# Fitting a minibinder to a polar site on a sialate O-acetylesterase

A binding site made largely of polar loops poses an awkward chemical problem. Its charges and hydrogen-bonding groups are already comfortable in water, so a binder must compensate for the water it displaces while making use of whatever nonpolar surface is available. This site, on a sialate O-acetylesterase domain-containing protein from Gammaproteobacteria, mixed acidic and basic side chains with exposed backbone and a few methionines and aromatic rings.

Target sequence: MKTGYVFAFSVASAFLVSGCDNSASVKTESPLPVYLLLGQSNMVGMRSVAADLPEDLKKPSENAFIFKEGKWVQVSPSSFEVKGFGPEVSFAHEIAKKEKIGIIKVSAGDTKLAKEWNSEPKGFLYQKTLAEISAAEKTRKISIKGVMWMQGESDGGNAEYAEAYKSNLEKFIRNIKKETGNENLKFSVCRVTSPDSMFKYTSVVRNAQENVHADGYKWFDCDGLSKGPDNLHYDTKGIVNLDQLFAKSLN

Starting binder sequence: MLKKLKELTPEERKELFKKFKEVAKERGQEPDVRQSIFDLLVDYFGDLEVEDLTKEDIKDMIKTIL

Predicted structure:
Amino acid sequence: MKTGYVFAFSVASAFLVSGCDNSASVKTESPLPVYLLLGQSNMVGMRSVAADLPEDLKKPSENAFIFKEGKWVQVSPSSFEVKGFGPEVSFAHEIAKKEKIGIIKVSAGDTKLAKEWNSEPKGFLYQKTLAEISAAEKTRKISIKGVMWMQGESDGGNAEYAEAYKSNLEKFIRNIKKETGNENLKFSVCRVTSPDSMFKYTSVVRNAQENVHADGYKWFDCDGLSKGPDNLHYDTKGIVNLDQLFAKSLN
Amino acid sequence: MLKKLKELTPEERKELFKKFKEVAKERGQEPDVRQSIFDLLVDYFGDLEVEDLTKEDIKDMIKTIL
């Protein structure tokens, strides 16, 4: 007997893009400021628990919308993931107090910048990110303001991927600026905190993240963020604290 | 195996770990981190009722937790 729980999880995240195009032209309204939330399991939010959130964060966001299956839905602890939630919840509450914002989230565990996220040659998740942006543009005018990046743990599992991380991230940033048409795009990184017991080259990836050279690039120290018992995944408290740092860095 | 992953006997866990190590090797995971990642997998999916996990099932589980 198969366990449908896990399998449904894996499958659901992979096929959201239906290839729709040639929709009616977007209406003439002010562009929605949009943030890209990209990464692996900590972007997914594997150890977060909605019941542990402050009460106001448990409710759908009044002003923040996340793009899912071709539609903008209010950000909530259940708006995107089947289980858990990532930084979109508390980030939305930090940044969308007065004006509406949009979130485009692409996240998948055990993915590498050297592979699935690579921008040259284009990996599947880089392509999916561009496809989600294109699909969102068909619904209304948007302006991509920044990227929240929570990725690199898996690159730290392979010496060659870790050694290539700086160059690959610089390339990724350059290409996403080109593809979004925003040379002023902010790019903010939570420096990986993955344990050596699971990823032997974490220190190499951390050093790469500290030394990226790109306009609008920031990294910040995540070593003090609260984690679940696995010492890999941030828990609810960690995600909430992390989003305050991202909000500062992306404003 | 018609029980929760956290309820596996030591013998059943050892057999699952053998299959996990084959997947880990195919994915290029370093040998000395495999136990730690396996322990995470069993912890995270502890309430999942399992029967006959395939290599593909294990690949998907790894993708969920890393």

The 66-residue binder had three helices and met the target mainly through the end of helix 1 and the loop after it, one face of helix 2, and its C-terminus. Each mutant was made from the best design so far and compared with it. All structures and outcomes were computed, not measured in an experiment.

## Helix 2 and its surroundings

The first mutation, E51M, was predicted to impair binding. Position 51 lay in the binder loop between helices 2 and 3, where neither glutamate nor methionine kept up any contact with the target. The contacts therefore did not explain the loss.

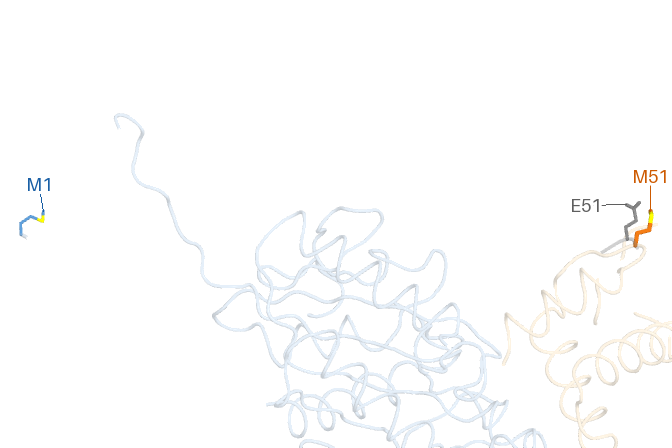
E51M with target Met1, showing the old side chain in gray, the new one in orange and the target residue in blue. The close-ups each come from a single predicted structure, whose polar contacts are dashed; the discussion ignores those that don't recur across predictions.

V33M, in helix 2, was predicted to impair binding severely. The binder's Val33 had nestled against target Ser197, Met198 and Lys200, whereas the methionine mutant could not be placed reliably on the target. Valine is short and branched, and a longer chain may have been too much to fit against this target loop.

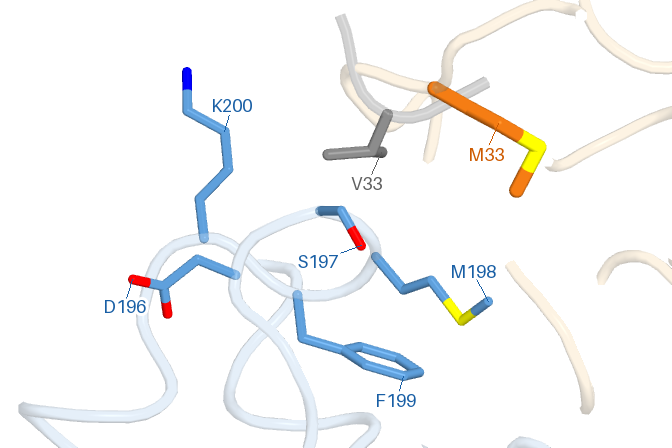
V33M overlaid on the earlier pose, beside the target stretch from Asp196 to Lys200.

A large predicted impairment also followed E30Y+Y44R+L66M. Binder Glu30 had formed a salt bridge with target Lys200 and a hydrogen bond to Tyr201, while binder Tyr44 had rested on target Met46 and Lys83. The binder's terminal Leu66 had hydrogen-bonded through its backbone to target Gln40, Ser41 and Asp110, and had also touched Phe199. No convincing complex emerged for the mutant. Losing the salt bridge or bringing arginine close to a lysine could have hurt, but the three effects could not be separated.

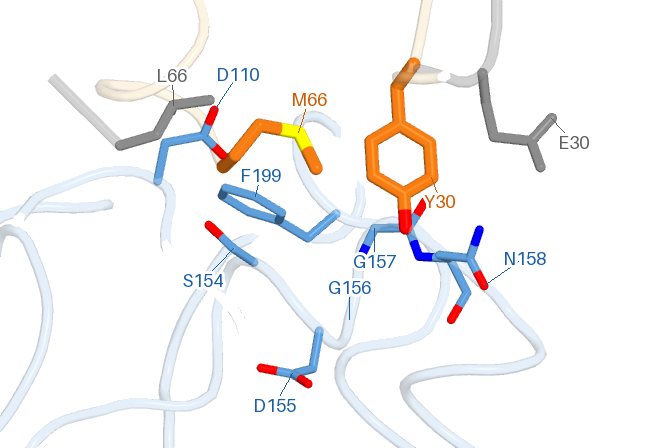
L66M and E30Y overlaid on the earlier pose, with target residues including Asp110, Ser154, Asn158 and Phe199.

L40K was predicted to impair binding greatly. From helix 2, Leu40 had leaned on target Met198 and Asp230. A lysine might in principle have paired with that aspartate, yet the mutant had no well-defined placement. The likely lesson was that nonpolar contact with the methionine mattered more than a possible salt bridge.

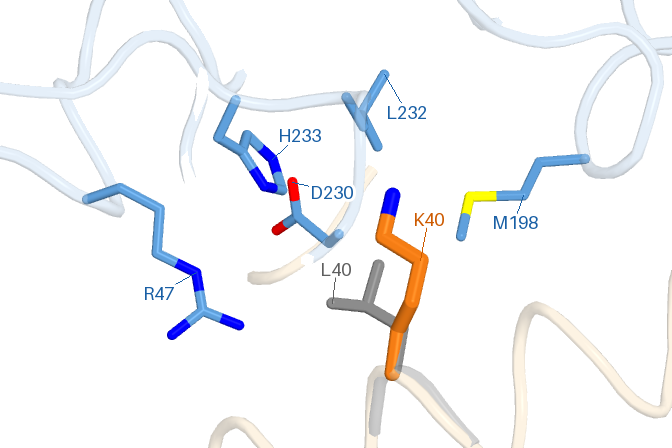
L40K overlaid on the earlier pose, among target Arg47, Met198, Asp230, Leu232 and His233.

Y44M, one turn further along the helix, was predicted to improve binding. Tyrosine had lain against target Met46 and Lys83, while methionine kept the Met46 contact and exchanged Lys83 for Arg47. Its flexible chain may have fitted well against the target methionine and the hydrocarbon stem of the arginine. This mutant became the best design so far.

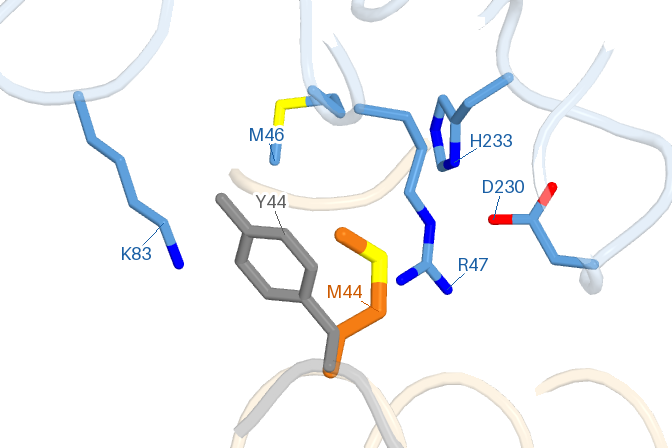
Y44M with target Met46, Arg47, Lys83, Asp230 and His233.

## The C-terminus and nearby helix contacts

With Met44 now in the binder, I65N was predicted to impair binding sharply. Ile65, at the end of helix 3, had made a backbone hydrogen bond to target His233, and the asparagine mutant yielded no dependable complex. Asparagine has the same backbone groups, which suggested that the nonpolar side chain had helped hold them in position.

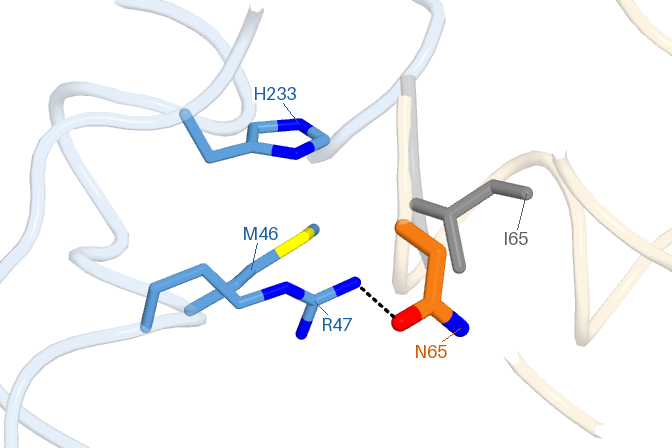
I65N beside target Met46, Arg47 and His233.

For S36M+I62K, the prediction was again heavily impaired binding. Binder Ser36 had hydrogen-bonded to the backbone of target Ser197, and binder Ile62, in helix 3, had sat against target Asp110. The mutant's position on the target was uncertain. Replacing a small hydroxyl-bearing residue with methionine could have spoiled a close fit, and lysine could have disturbed helix 3, but neither mutation was tested alone.

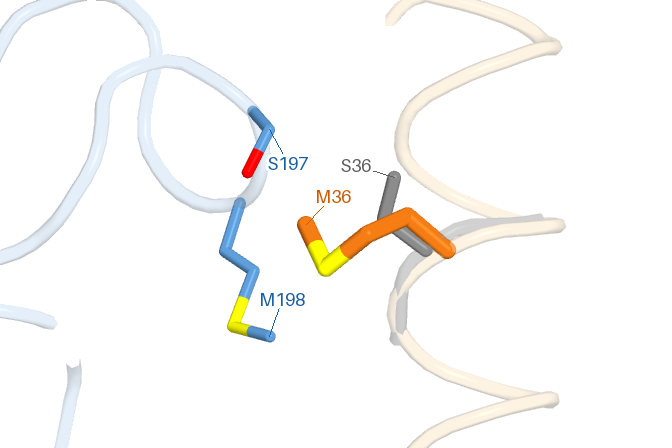
S36M overlaid on the earlier pose, next to target Ser197 and Met198.

I65M was predicted to impair binding, though less drastically than asparagine had. The backbone hydrogen bond to target His233 survived, but binder Met44 lost its contact with target Arg47. Methionine seemed nonpolar enough to preserve the general arrangement, while its unbranched shape may have unsettled the neighboring packing.

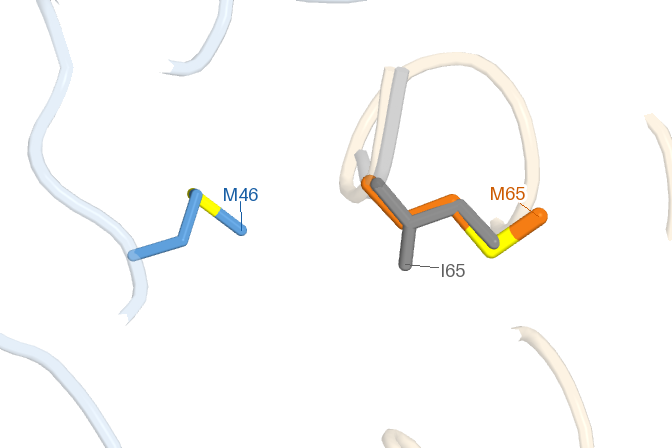
I65M near target Met46, with the earlier binder superimposed on the new pose.

Threonine at the same position, I65T, was predicted to impair binding severely. Where isoleucine had supported the backbone bond to target His233, this mutant had no reliable bound arrangement. Threonine branches next to the backbone just as isoleucine does, but carries a hydroxyl, so branching alone was apparently not enough.

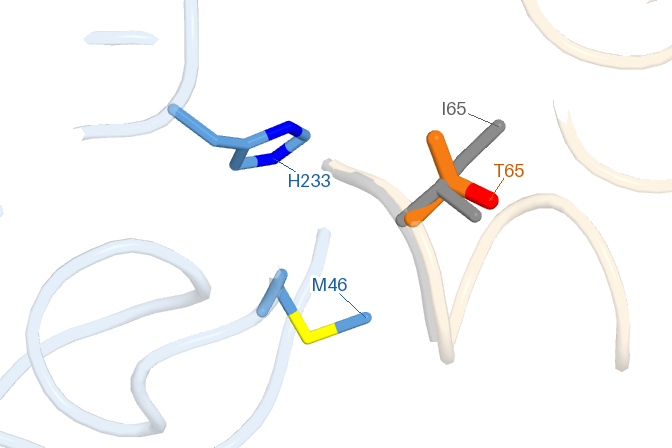
I65T with target Met46 and His233.

## The loop after helix 1 and the rest of the binding face

Q29Y+L66V was predicted to improve binding, and both mutations were carried forward. Binder Gln29, in the loop after helix 1, had made no lasting contact. Tyrosine there hydrogen-bonded to target Asp110, Lys112 and Ser154 and lay against those residues and Gly157. At the binder's terminus, Val66 kept the backbone bonds to target Gln40 and Ser41 but lost the one to Asp110, and it touched Ser154 as well as Asp110 and Phe199.

The binder also shifted as a whole. Its Arg27 gained hydrogen bonds with target Asp110 and Lys112 and a salt bridge with Glu116, while its Glu30 and Asp32 stopped packing against target Lys200 and its Val33 left target Ser197. The tyrosine's network was a plausible source of the gain, although this pair of mutations could not settle the credit.

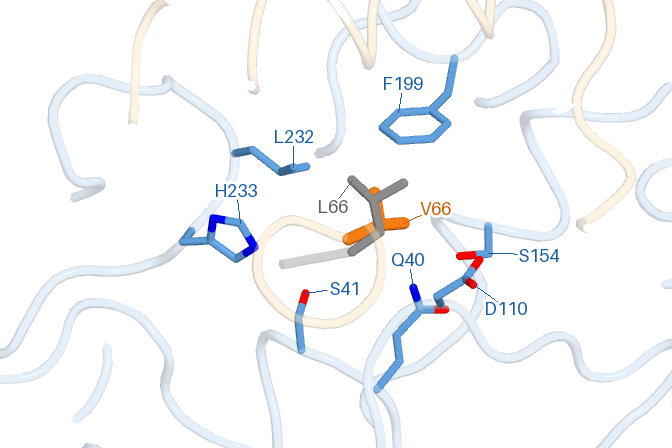
L66V among target residues including Gln40, Ser41, Asp110, Ser154 and Phe199.

Y29E+V33A+K63H brought a large predicted impairment of binding. Besides the network around its Tyr29, the binder had held Val33 against target Gly157 and Phe199, and its Lys63 against target Gly109. The mutant could not be docked with confidence. Glutamate may have been repelled by target Asp110, and alanine may have been too small where methionine had seemed too long, but the histidine could also have contributed.

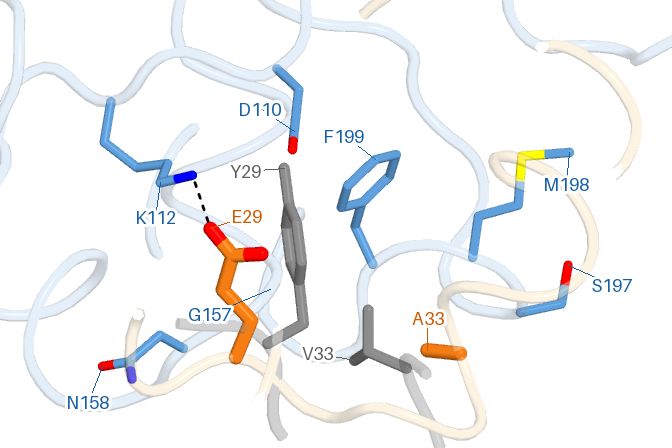
Y29E and V33A with target residues including Asp110, Lys112, Gly157 and Phe199.

M44Y, which restored the original residue, was predicted to improve binding and gave the new best design so far. In the shifted complex, binder Met44 had only grazed target Arg47 and Asp230, whereas tyrosine settled against Met46 and Arg47. Each residue had now beaten the other at this position, probably because the shift had changed the gap that the side chain needed to fill.

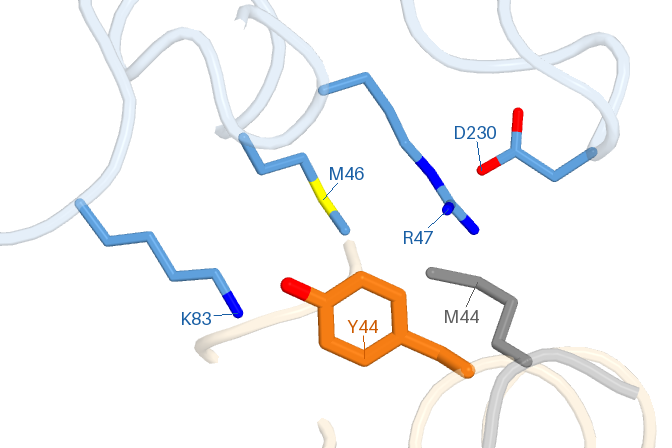
M44Y beside target Met46, Arg47, Lys83 and Asp230.

## Helix 3 and the loop contacts

T64V left predicted binding essentially unchanged and was not kept. Binder Thr64 had just brushed target Met46, and valine made similarly faint contact with Met46 and Ser41. Exchanging a hydroxyl for a methyl group seemed to matter little at this edge of the interface.

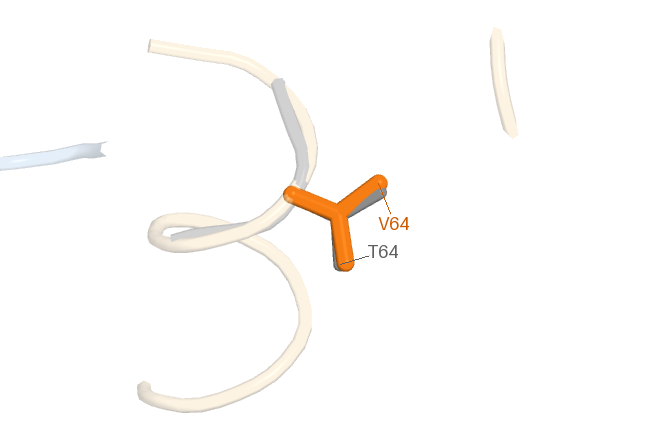
T64V, with no target residue close enough to be drawn.

Nor did D57E make an appreciable difference to predicted binding, so aspartate stayed. Neither residue engaged the target consistently from this part of helix 3, and the mutation preserved the negative charge.

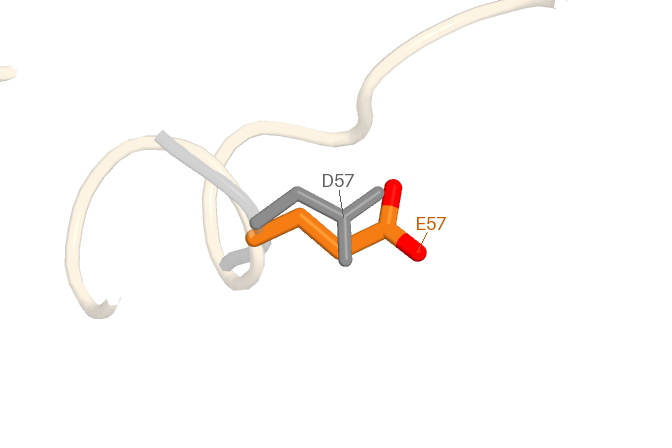
D57E, with no target residue near enough to appear.

Y29F, the removal of a single hydroxyl, was predicted to impair binding greatly. Phenylalanine lost the tyrosine's hydrogen bonds to target Asp110, Lys112 and Ser154 and ended up against Met198. The binder moved too, with its Glu30 meeting target Ser197, its Val33 meeting target Met198, and its Arg27 losing hydrogen bonds to target Asp110 and Lys112. This comparison suggested that the hydroxyl held the ring in its polar niche and helped set the binder's orientation.

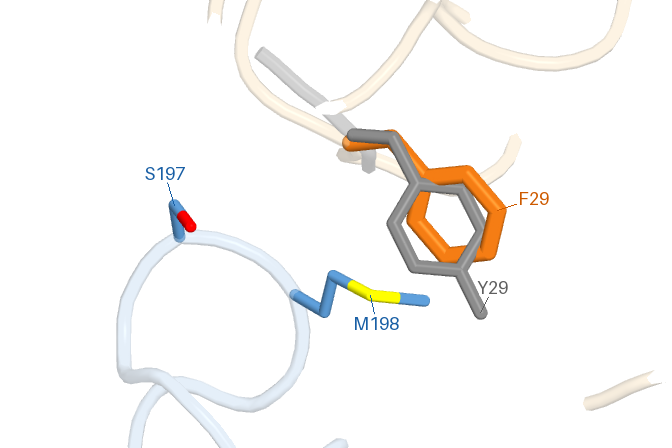
Y29F near target Ser197 and Met198, with the earlier binder superimposed on the new pose.

Neutralizing two acids with E30L+D32N was predicted to impair binding strongly. Binder Glu30 had hydrogen-bonded to target Tyr201 and the backbone of Ala159, touched Asn158, and paired backbone to backbone with Gly157. Leucine instead lay against target Ser197 and bonded to its backbone. Binder Asp32 had formed a salt bridge with target Lys200, whereas asparagine scarcely reached Ser197.

Much as with Y29F, the binder's residue 29 moved onto target Met198 and its Arg27 lost hydrogen bonds. Polar contacts probably kept this region in register, though the share due to each acid remained unknown.

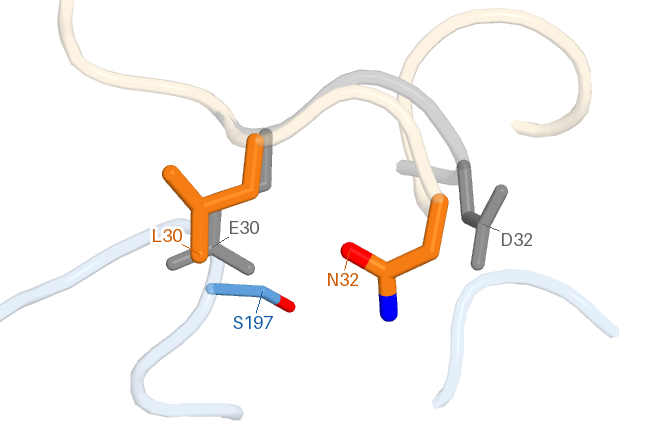
E30L and D32N near target Ser197, with the earlier binder superimposed on the new pose.

P10K+D60E+I65V was predicted to improve binding, and all three mutations were retained. Binder positions 10, in helix 1, and 60, in helix 3, had no persistent target contact before or after. Binder Val65 kept the backbone bond to target His233, and binder Asp43 regained the salt bridge to target Arg47 seen in the starting design.

Valine is both branched and nonpolar, a combination that asparagine, methionine and threonine had each lacked. Lysine and glutamate also generally suit helices better than proline and aspartate, so a steadier fold may have helped. No single mutation could be credited.

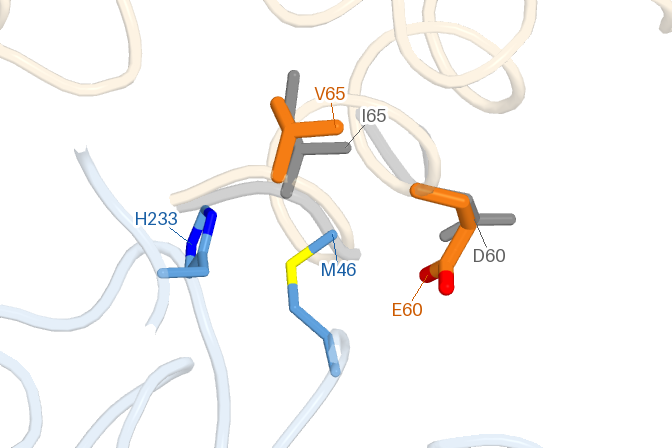
I65V and D60E with target Met46 and His233.

## The interface as a whole

That mutant was the best design overall, with predicted binding greatly improved over the start. It carried P10K+Q29Y+D60E+I65V+L66V, with position 44 back at tyrosine.

Final binder sequence: MLKKLKELTKEERKELFKKFKEVAKERGYEPDVRQSIFDLLVDYFGDLEVEDLTKEDIKEMIKTVV

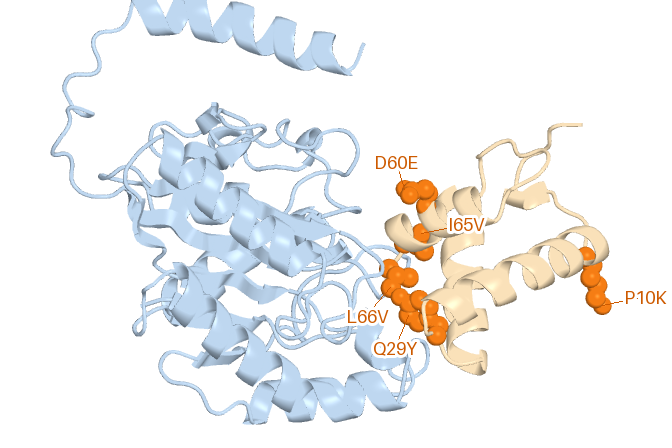
The final complex, with the target in pale blue, the binder in pale orange and the side chains that differ from the start as orange spheres.

The predictions favored a precisely placed polar anchor at the end of helix 1 and in the following loop. Binder Arg27 paired with target Asp110 and Glu116, binder Tyr29 offered its hydroxyl to target Asp110, Lys112 and Ser154, and binder Glu30 bonded to target Ala159 and Tyr201.

Along binder helix 2, they favored compact Val33 and nonpolar Ile37 and Leu40 over target Met198 and Phe199, with the binder's small Ser36 beside target Ser197. Binder Asp43 and Tyr44 covered the target's Met46 and Arg47 patch, although the preferred residue at 44 depended on the pose. At binder positions 65 and 66, branched nonpolar residues did best, with their backbones bonding to target His233, Gln40 and Ser41.

The clearest things to avoid, according to the predictions, were losing the hydroxyl at binder position 29, a long side chain at 33, a positive charge at 40, and a polar or unbranched residue at 65. Removing the acids at 30 and 32 together was also strongly disfavored.